# Substitutions in a nanobody designed against insulin

The target is insulin from Euacanthomorphacea.

Target sequence: MLFFSVFINIHLYLFTYYLFCPEHLCGSHLVDALYLVCGDRGFFYNPKRDRGIVEQCCHKPCNIFDLQNYCN

Starting nanobody, numbered sequentially along the chain: QVQLVESGGGLVQAGGSLRLSCAASGRTSSIYRMGWFRQAPGKEREFVAAISWSDGSTYYADSVKGRFTISRDNAKNTVYLQMNSLKPEDTAVYYCAAVAGESGSARGGPFQVYWGQGTQVTVSS

This is the structural model for those sequences.
Amino acid sequence: MLFFSVFINIHLYLFTYYLFCPEHLCGSHLVDALYLVCGDRGFFYNPKRDRGIVEQCCHKPCNIFDLQNYCN
Amino acid sequence: QVQLVESGGGLVQAGGSLRLSCAASGRTSSIYRMGWFRQAPGKEREFVAAISWSDGSTYYADSVKGRFTISRDNAKNTVYLQMNSLKPEDTAVYYCAAVAGESGSARGGPFQVYWGQGTQVTVSS
């Protein structure tokens, strides 16, 4: 009973994480997030050269530290 | 689980002022930053202003710097956008946004960007 309860909670948490994480940050949504995260530092984003952030944040969920790598 | 509700939009003459409010509810302790964006018809959404939840530092788009002021009231979980010297070019739907962590983690874990439904600001000439 307790083992299944913990197992269900872990799966619900992981399932919720993938469903309620930010929509994958693609295109203009990625730029919006960078404005919020970087603030007065500003950021650089060149879609022709910055494919890593697309794979980190568009195709997969990412965290604030991932976005901060692109702050100036 | 952060909900954002904007208010304060309306019709105003050029040169006038409006104050927008964005009330946050739910897991507000996980908010890292809040800000405002706007979208005029036929244009892409653009950044307006942001404020850090922890230290209150602010940042503005060049187009609004000196005319708009973002502020917060932590007791009410609300951010404000004071818009002065309004121009017809400021006409847009204004959206409140928040960056917040899922489990109280500010930056190291997963995060989401939450959006309000928007409030219309119309500046007539």
């Amino acid at each position: 009973m307790l083992f299944f309860s913990v197992f269900i909670n872990i799966h619900l948490y992981l399932f919720t994480y993938y469903l309620f994480c930010p929509e994958h940050l693609c295109g203009s949504h990625l730029v919006d997030a960078l404005y919020l995260v970087c603030g007065d530092r500003g950021f650089f984003y060149n879609p022709k050269r910055d494919r890593g952030i697309v794979e980190q944040c568009c195709h997969k969920p990412c965290n604030i530290f991932d976005l901060q790598n692109y702050c100036n | 689980q952060v909900q954002l509700v904007e208010s304060g939009g309306g019709l105003v003459q050029a040169g006038g002022s409006l104050r927008l409010s964005c009330a946050a509810s739910g897991r507000t302790s996980s908010i890292y930053r809040m800000g405002w964006f706007r979208q005029a018809p036929g244009k892409e959404r653009e950044f307006v202003a942001a404020i850090s939840w922890s230290d209150g530092s602010t940042y503005y788009a060049d187009s609004v710097k000196g005319r708009f002021t973002i502020s917060r009231d932590n007791a009410k979980n609300t951010v404000y956008l004071q818009m002065n010297s309004l121009k017809p070019e400021d006409t847009a739907v204004y959206y409140c946004a928040a960056v917040a962590g899922e489990s109280g983690s500010a930056r190291g874990g997963p995060f989401q960007v939450y959006w309000g439904q928007g409030t219309q600001v119309t500046v007539s000439s």

All structures and binding effects described here are computed estimates that only experiments could confirm.

## 1. G35A, Y59S and F111W

In the starting nanobody, the first reference, G35 (CDR1) grazes target L36, Y59 (CDR2) covers target G39 and D40, and F111 (CDR3) lies among target L25, C62, N63, I64 and L67. The sequence containing G35A, Y59S and F111W is predicted to bind more loosely and is set aside. No reliable complex emerges, so the cause is unresolved.

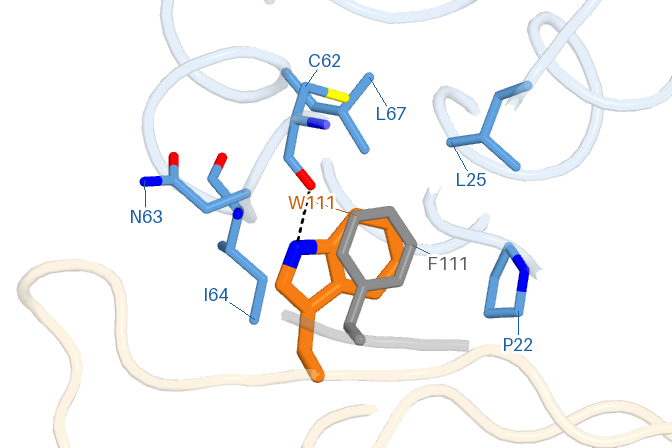
F111W beside target L25, I64 and L67, with the old side chain gray, the new one orange and target residues blue. The close-ups each come from a single predicted structure, whose polar contacts are dashed; only those that persist from model to model count as bonds in the text.

## 2. V99I, G101P and E102Y

In CDR3, V99 contacts target L36, while G101 and E102 have no steady partner. Together, V99I, G101P and E102Y are predicted to enhance affinity, and this design becomes the reference.

I99 reaches target A33 as well as L36, P101 brushes target I64, and Y102 stays free. Binder P110 gains target P61, and F111 gains target A33 and a backbone hydrogen bond to C62, although Q112 loses target P22. Isoleucine's extra carbon may cover the nonpolar helix face better, and proline may stiffen the loop, but neither effect is isolated.

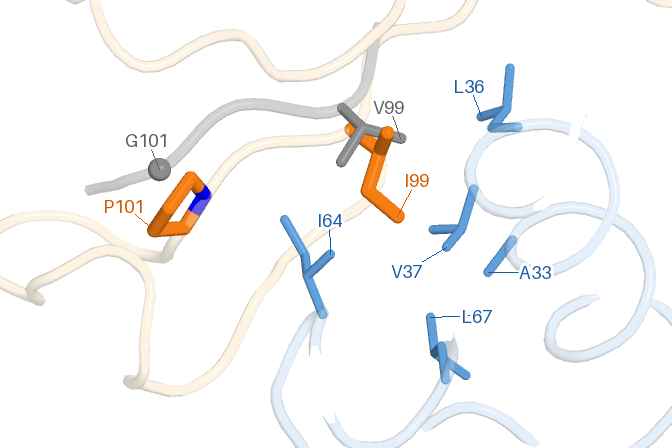
V99I and G101P near target A33, L36 and I64.

## 3. Y102L

Binder Y102 has no lasting target contact. Were the binder to take on Y102L, the expected result would be no change in binding, so tyrosine stays. Leucine also finds no partner, and gains around target I64 may offset losses at A33 and P61.

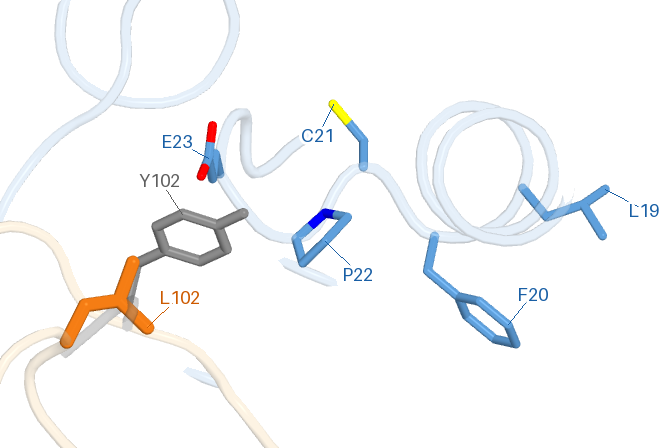
Y102L with target residues L19 to E23.

## 4. Y59Q, Y102W and P110Y

Binder Y59 rests on target G39 and D40, Y102 is free, and P110 in CDR3 meets target P61. The sequence containing Y59Q, Y102W and P110Y is computed to bind more loosely and is dropped. Its placement is uncertain, though losing the ring at 59 or proline's restraint at 110 could contribute.

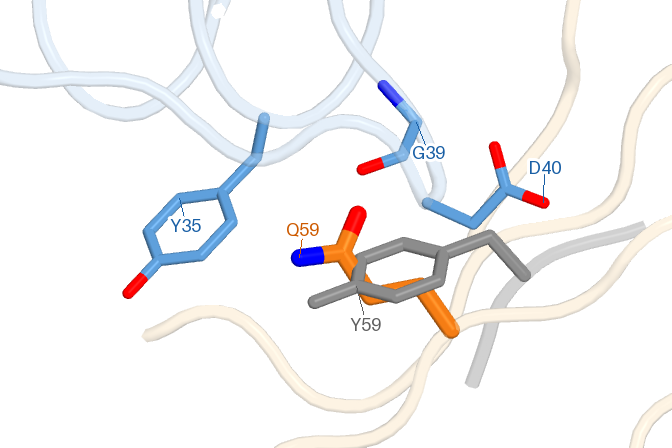
Y59Q beside target Y35, G39 and D40.

## 5. A97W

A97, at the base of CDR3, lightly touches target L36. A97W, compared with the reference, is predicted to reduce affinity sharply, and alanine is retained. No dependable complex is obtained. Since the substitution stands alone, a reasonable inference is that this site lacks room for an indole ring.

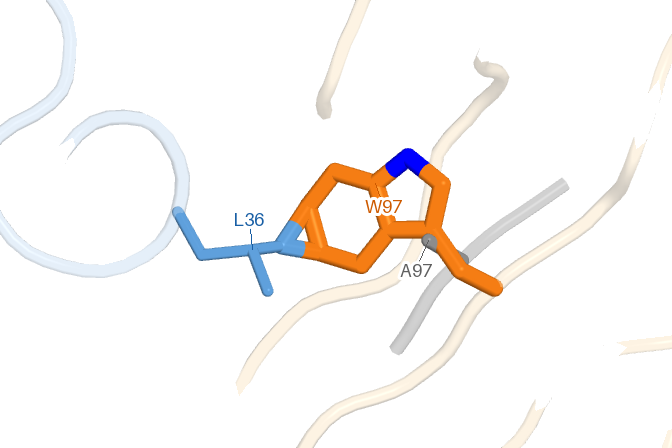
A97W next to target L36.

## 6. R33Q, Y59E and F111Y

R33 in CDR1 hydrogen-bonds to the backbone of target L36 and V37, and Y59 covers target G39 and D40. Binder F111 contacts target A33, C62, N63 and L67. Were the binder to take on R33Q, Y59E and F111Y, the predicted result would be a large loss of binding, so none is kept. The model cannot place this variant reliably. Glutamate may repel target D40, and glutamine may lack arginine's reach.

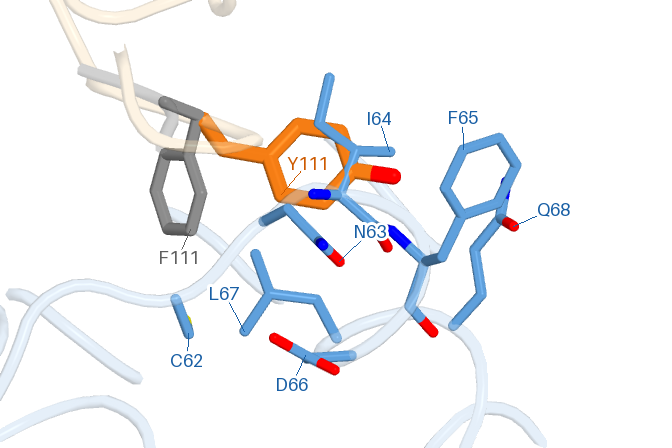
F111Y, with the variant laid onto the earlier design's pose, beside target residues C62 to Q68.

## 7. Y32I, R33T and G35R

In CDR1, Y32 contacts target V37 and I64 and hydrogen-bonds to Q68, R33 bonds to the target backbone, and G35 grazes target L36. The sequence containing Y32I, R33T and G35R is predicted to bind far more loosely and is discarded. With no trustworthy complex, lost hydrogen bonds and crowding at position 35 remain only possible explanations.

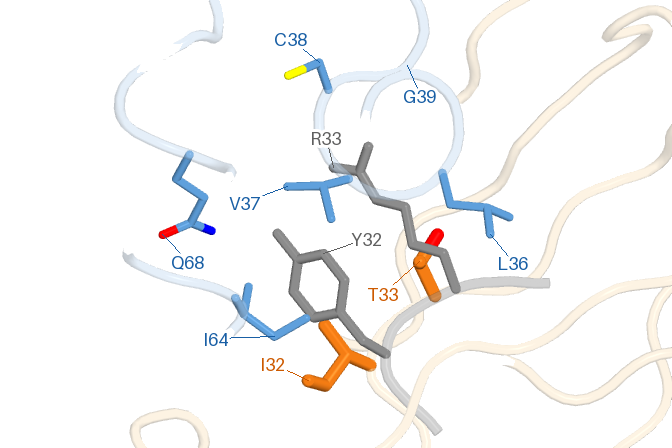
Y32I and R33T near target L36, V37, I64 and Q68.

## 8. G35T, Y59R and G109E

Binder G35 skims target L36, Y59 lies against target G39 and D40, and G109 in CDR3 brushes target C62 to I64. Compared with the reference, G35T, Y59R and G109E are predicted to reduce affinity and are not adopted. The binding geometry is unresolved, but either glycine may occupy a spot that accommodates a side chain poorly.

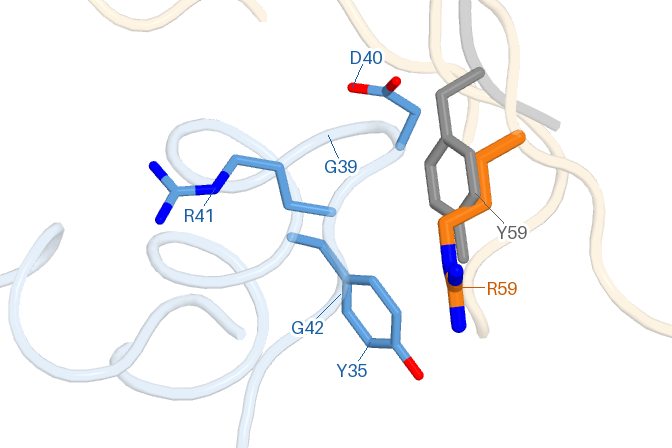
Y59R beside target Y35, D40 and R41.

## 9. F111V

Binder F111 contacts target A33, C62, N63 and L67, and its backbone hydrogen-bonds to that of C62. Were the binder to take on F111V, the computed result would be an improvement in binding, and this variant becomes the reference.

V111 keeps the backbone bond and the contact with target N63. Binder R33 and I99 now press against target V37 and Q112 regains target P22, while Y32 loses its bond to target Q68. Although valine itself touches less, its smaller size may let neighbouring residues settle closer.

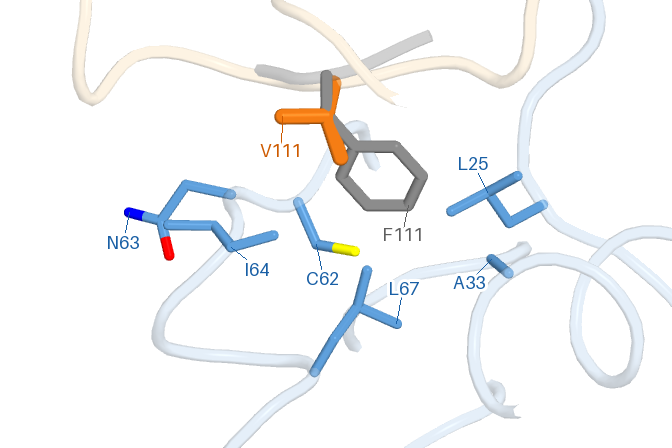
F111V among target A33, C62, N63 and L67.

## 10. I99N, P110V and Q112F

In CDR3, I99 covers target A33, L36 and V37, P110 meets target P61, and Q112 meets target P22. The sequence containing I99N, P110V and Q112F is expected to bind far more loosely, so the reference stands. No credible complex is found. A polar amide at 99 would probably suit this nonpolar patch poorly, though the other substitutions may share responsibility.

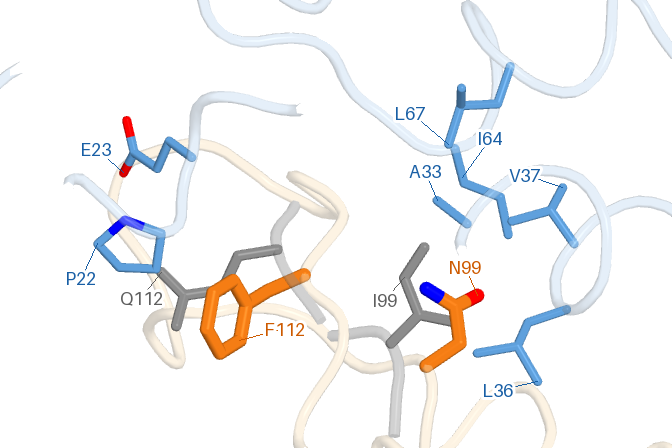
I99N and Q112F with target P22, A33, L36 and V37.

## 11. Y59W, Y102F and V113F

Binder Y59 covers target G39 and D40, Y102 now grazes target E23, and V113 in CDR3 contacts target A33 and L36. Y59W, Y102F and V113F are together predicted to reduce affinity and are left behind.

W59 keeps its partners and hydrogen-bonds to the backbone of target Y35, F102 meets target P22, and F113 adds target D32. However, binder R33 loses its packing against target V37, and I99 loses target A33. The larger rings may gain contacts at the expense of a better fit nearby.

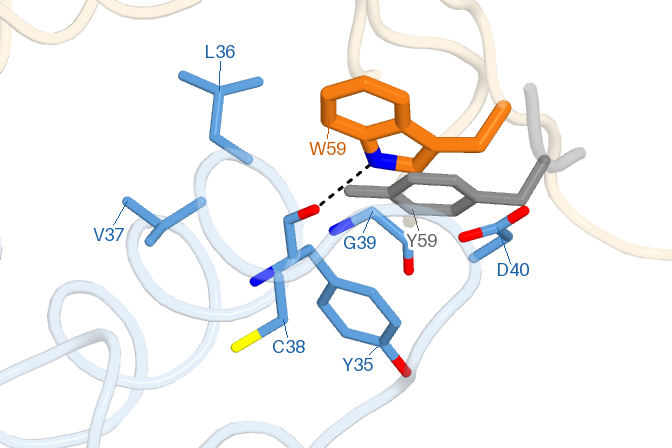
Y59W along target residues Y35 to D40.

## 12. Q112R

Binder Q112 rests against target P22. With Q112R, the predicted result is no change in binding, and glutamine remains. Arginine makes the same contact, suggesting that its charge adds little here.

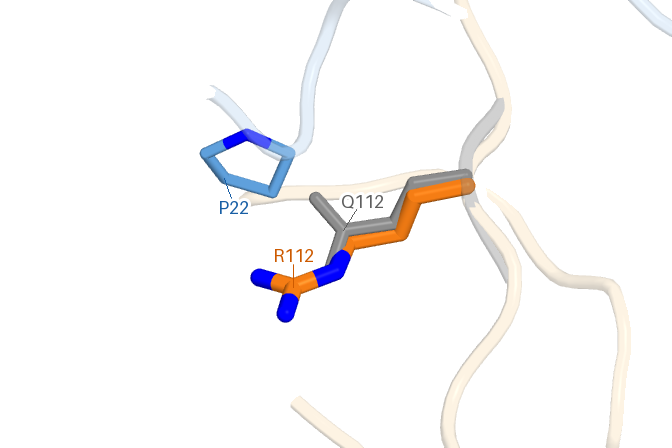
Q112R beside target P22.

## 13. I99V, Y102E and V111F

Binder I99 spans target A33, L36 and V37, Y102 grazes target E23, and V111 engages target C62 and N63. The sequence containing I99V, Y102E and V111F, all reversions to starting residues, is predicted to bind far more loosely and is rejected.

V99 loses target A33, E102 only brushes target E23 and P61, and Q112 loses target P22. F111 adds target L25, A33, I64 and L67, so broader contact need not mean better predicted binding. The result agrees with trial 9, and repulsion between the two glutamates may also contribute.

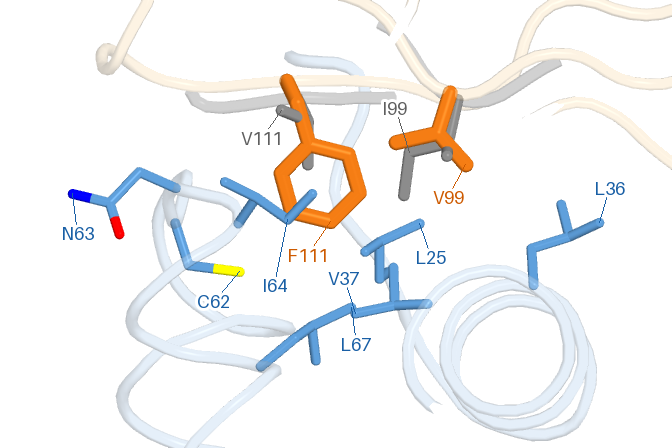
V111F and I99V with target L25, L36, V37 and C62.

## 14. V113L

Binder V113 sits against target A33 and L36. V113L, compared with the reference, is predicted to preserve affinity, and the reference is unchanged. Leucine keeps target A33 and exchanges L36 for L25 and H29, while framework R45 gains a hydrogen bond to target S28. These gains and losses appear to balance.

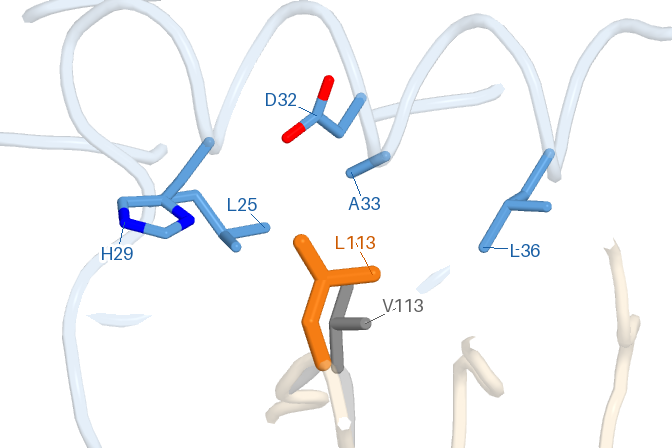
V113L among target L25, H29, A33 and L36.

## 15. M34V, Y102H and V113L

M34 in CDR1 skims target L36, Y102 grazes target E23, and V113 contacts target A33 and L36. Were the binder to take on M34V, Y102H and V113L, the expected result would be an improvement in binding, so all three enter the reference.

V34 remains marginal, H102 lies against target E23, and L113 again meets target L25, H29 and A33. In the framework, R45 bonds to target S28 and W115 gains target H29, while binder R33 loses its packing against target V37. Because V113L alone is neutral, the gain probably involves the other substitutions or their combination with it. Histidine is a plausible polar partner for glutamate.

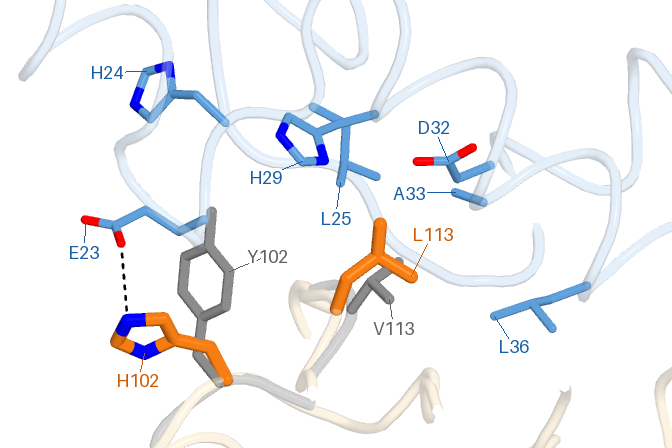
V113L and Y102H near target E23, L25, H29 and A33.

## 16. Q112R

Binder Q112 still contacts target P22 in the new reference. The sequence containing Q112R is predicted to bind with unchanged tightness and is not carried forward. Arginine shifts to target E23, binder Y32 regains target V37 and Q68, and R33 loses target L36. Even beside a glutamate, the added charge seems to bring no net benefit.

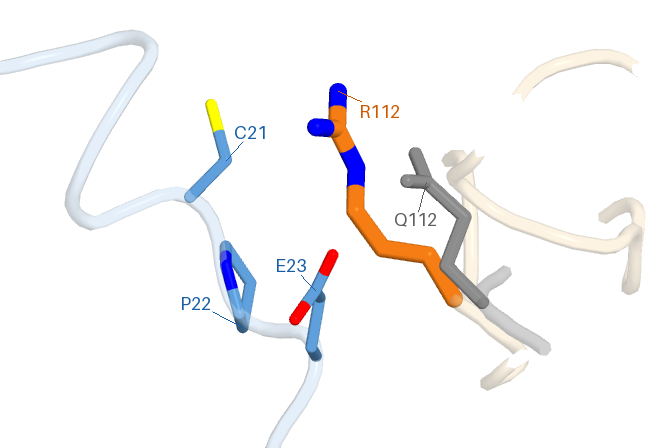
Q112R with target C21, P22 and E23.

## 17. L113F

Binder L113 lies among target L25, H29 and A33. L113F is predicted to reduce affinity relative to the reference, so leucine stays. The ring instead contacts target D32, A33 and L36, while binder Q112 loses target P22 and W115 loses target H29. Since valine and leucine perform alike, the rigid aromatic bulk probably disturbs its neighbours.

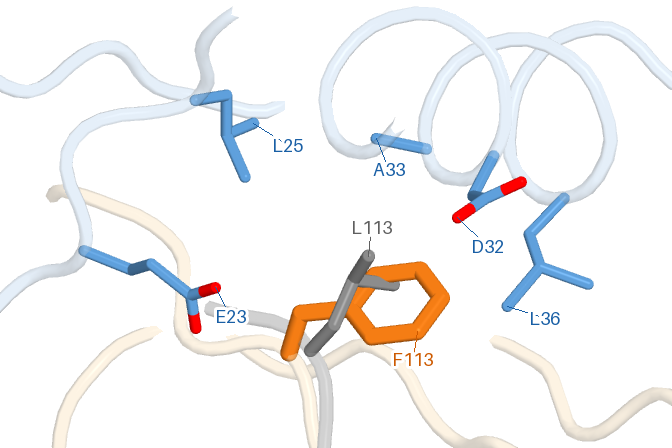
L113F, with the old binder laid onto the new pose, near target L25, D32, A33 and L36.

## 18. R33E, Y59I and L113F

Binder R33 contacts target L36 and bonds to the V37 backbone. Binder Y59 bonds to the backbone of target Y35 and L36 and covers L36 and G39, while L113 meets target L25, H29 and A33. Were the binder to take on R33E, Y59I and L113F, the computed result would be a large loss of binding, and the reference holds. No convincing complex emerges. L113F is already unfavourable alone, and removing the hydrogen-bond donors at 33 and 59 may compound its effect.

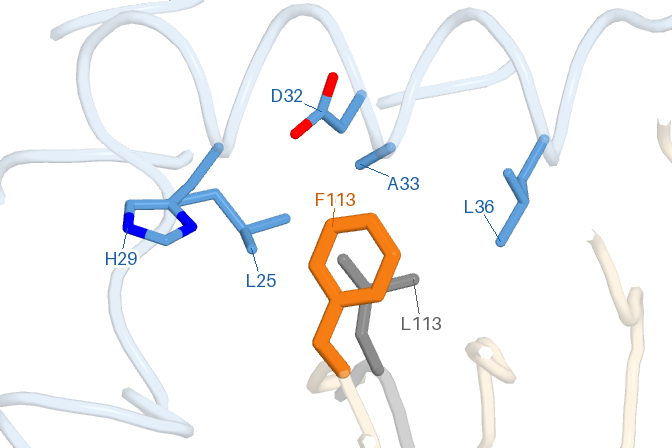
L113F beside target L25, H29, D32 and A33.

## 19. R33S, G108N and V111P

Binder R33 engages target L36 and V37, and G108 in CDR3 brushes target N63 and F65. Binder V111 bonds to the backbone of target C62 and contacts N63 and I64. The sequence containing R33S, G108N and V111P is predicted to bind more loosely and is not kept.

S33 contacts target L36 and bonds to its backbone, N108 remains peripheral, and W115 loses target H29. P111 touches target N63 and L67 but loses the C62 bond. Proline has no amide hydrogen to donate, which may explain part of the decline.

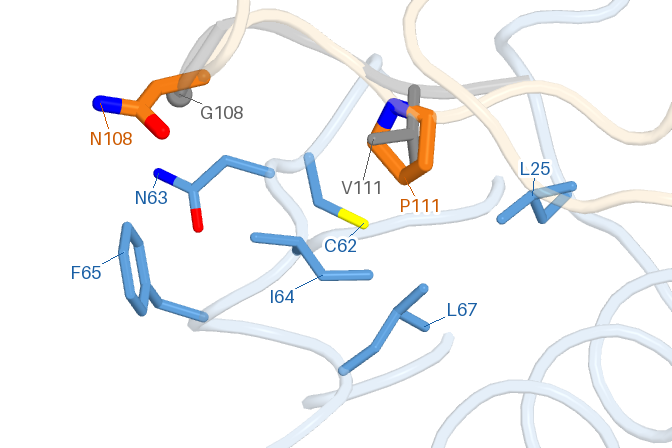
V111P and G108N near target C62, N63, F65 and L67.

## The final design and what the predictions favour

The best design is that of trial 15, which differs from the start by M34V, V99I, G101P, E102H, F111V and V113L. It is predicted to bind far better than the starting nanobody, with moderate confidence in the modelled interface.

Final sequence: QVQLVESGGGLVQAGGSLRLSCAASGRTSSIYRVGWFRQAPGKEREFVAAISWSDGSTYYADSVKGRFTISRDNAKNTVYLQMNSLKPEDTAVYYCAAIAPHSGSARGGPVQLYWGQGTQVTVSS

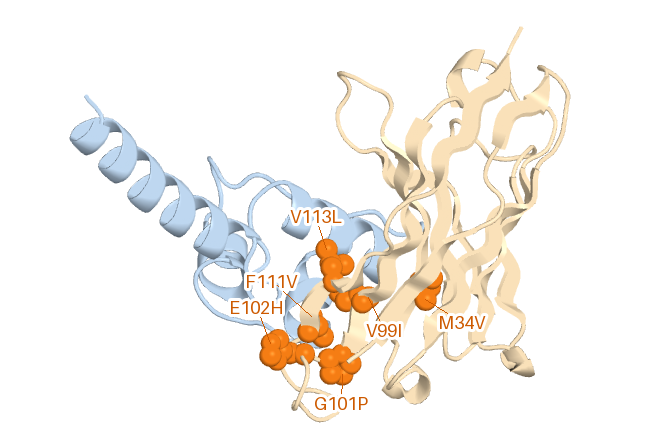
The final complex, with the target pale blue, the binder pale orange and side chains that differ from the start as orange spheres.

The predictions favour nonpolar coverage of the target helix from S28 to V37. Binder I99 and L113 supply medium-sized aliphatic side chains, and framework F37, F47 and W115 supply rings. Around them, R33 and Y59 hydrogen-bond to the target backbone, and R45 forms a salt bridge with target D32. Retaining R33 and Y59 seems prudent, although neither is substituted alone.

At binder position 111, the predictions favour compact valine over phenylalanine, with the backbone bond to target C62 intact. Position 112 accepts glutamine or arginine, and 102 tolerates some variation, with histidine facing target E23 in the final design. The clearest things to avoid are tryptophan at 97 and phenylalanine at 113. Combined substitutions also argue, less directly, against a polar residue at 99, proline at 111 and replacement of binder G35.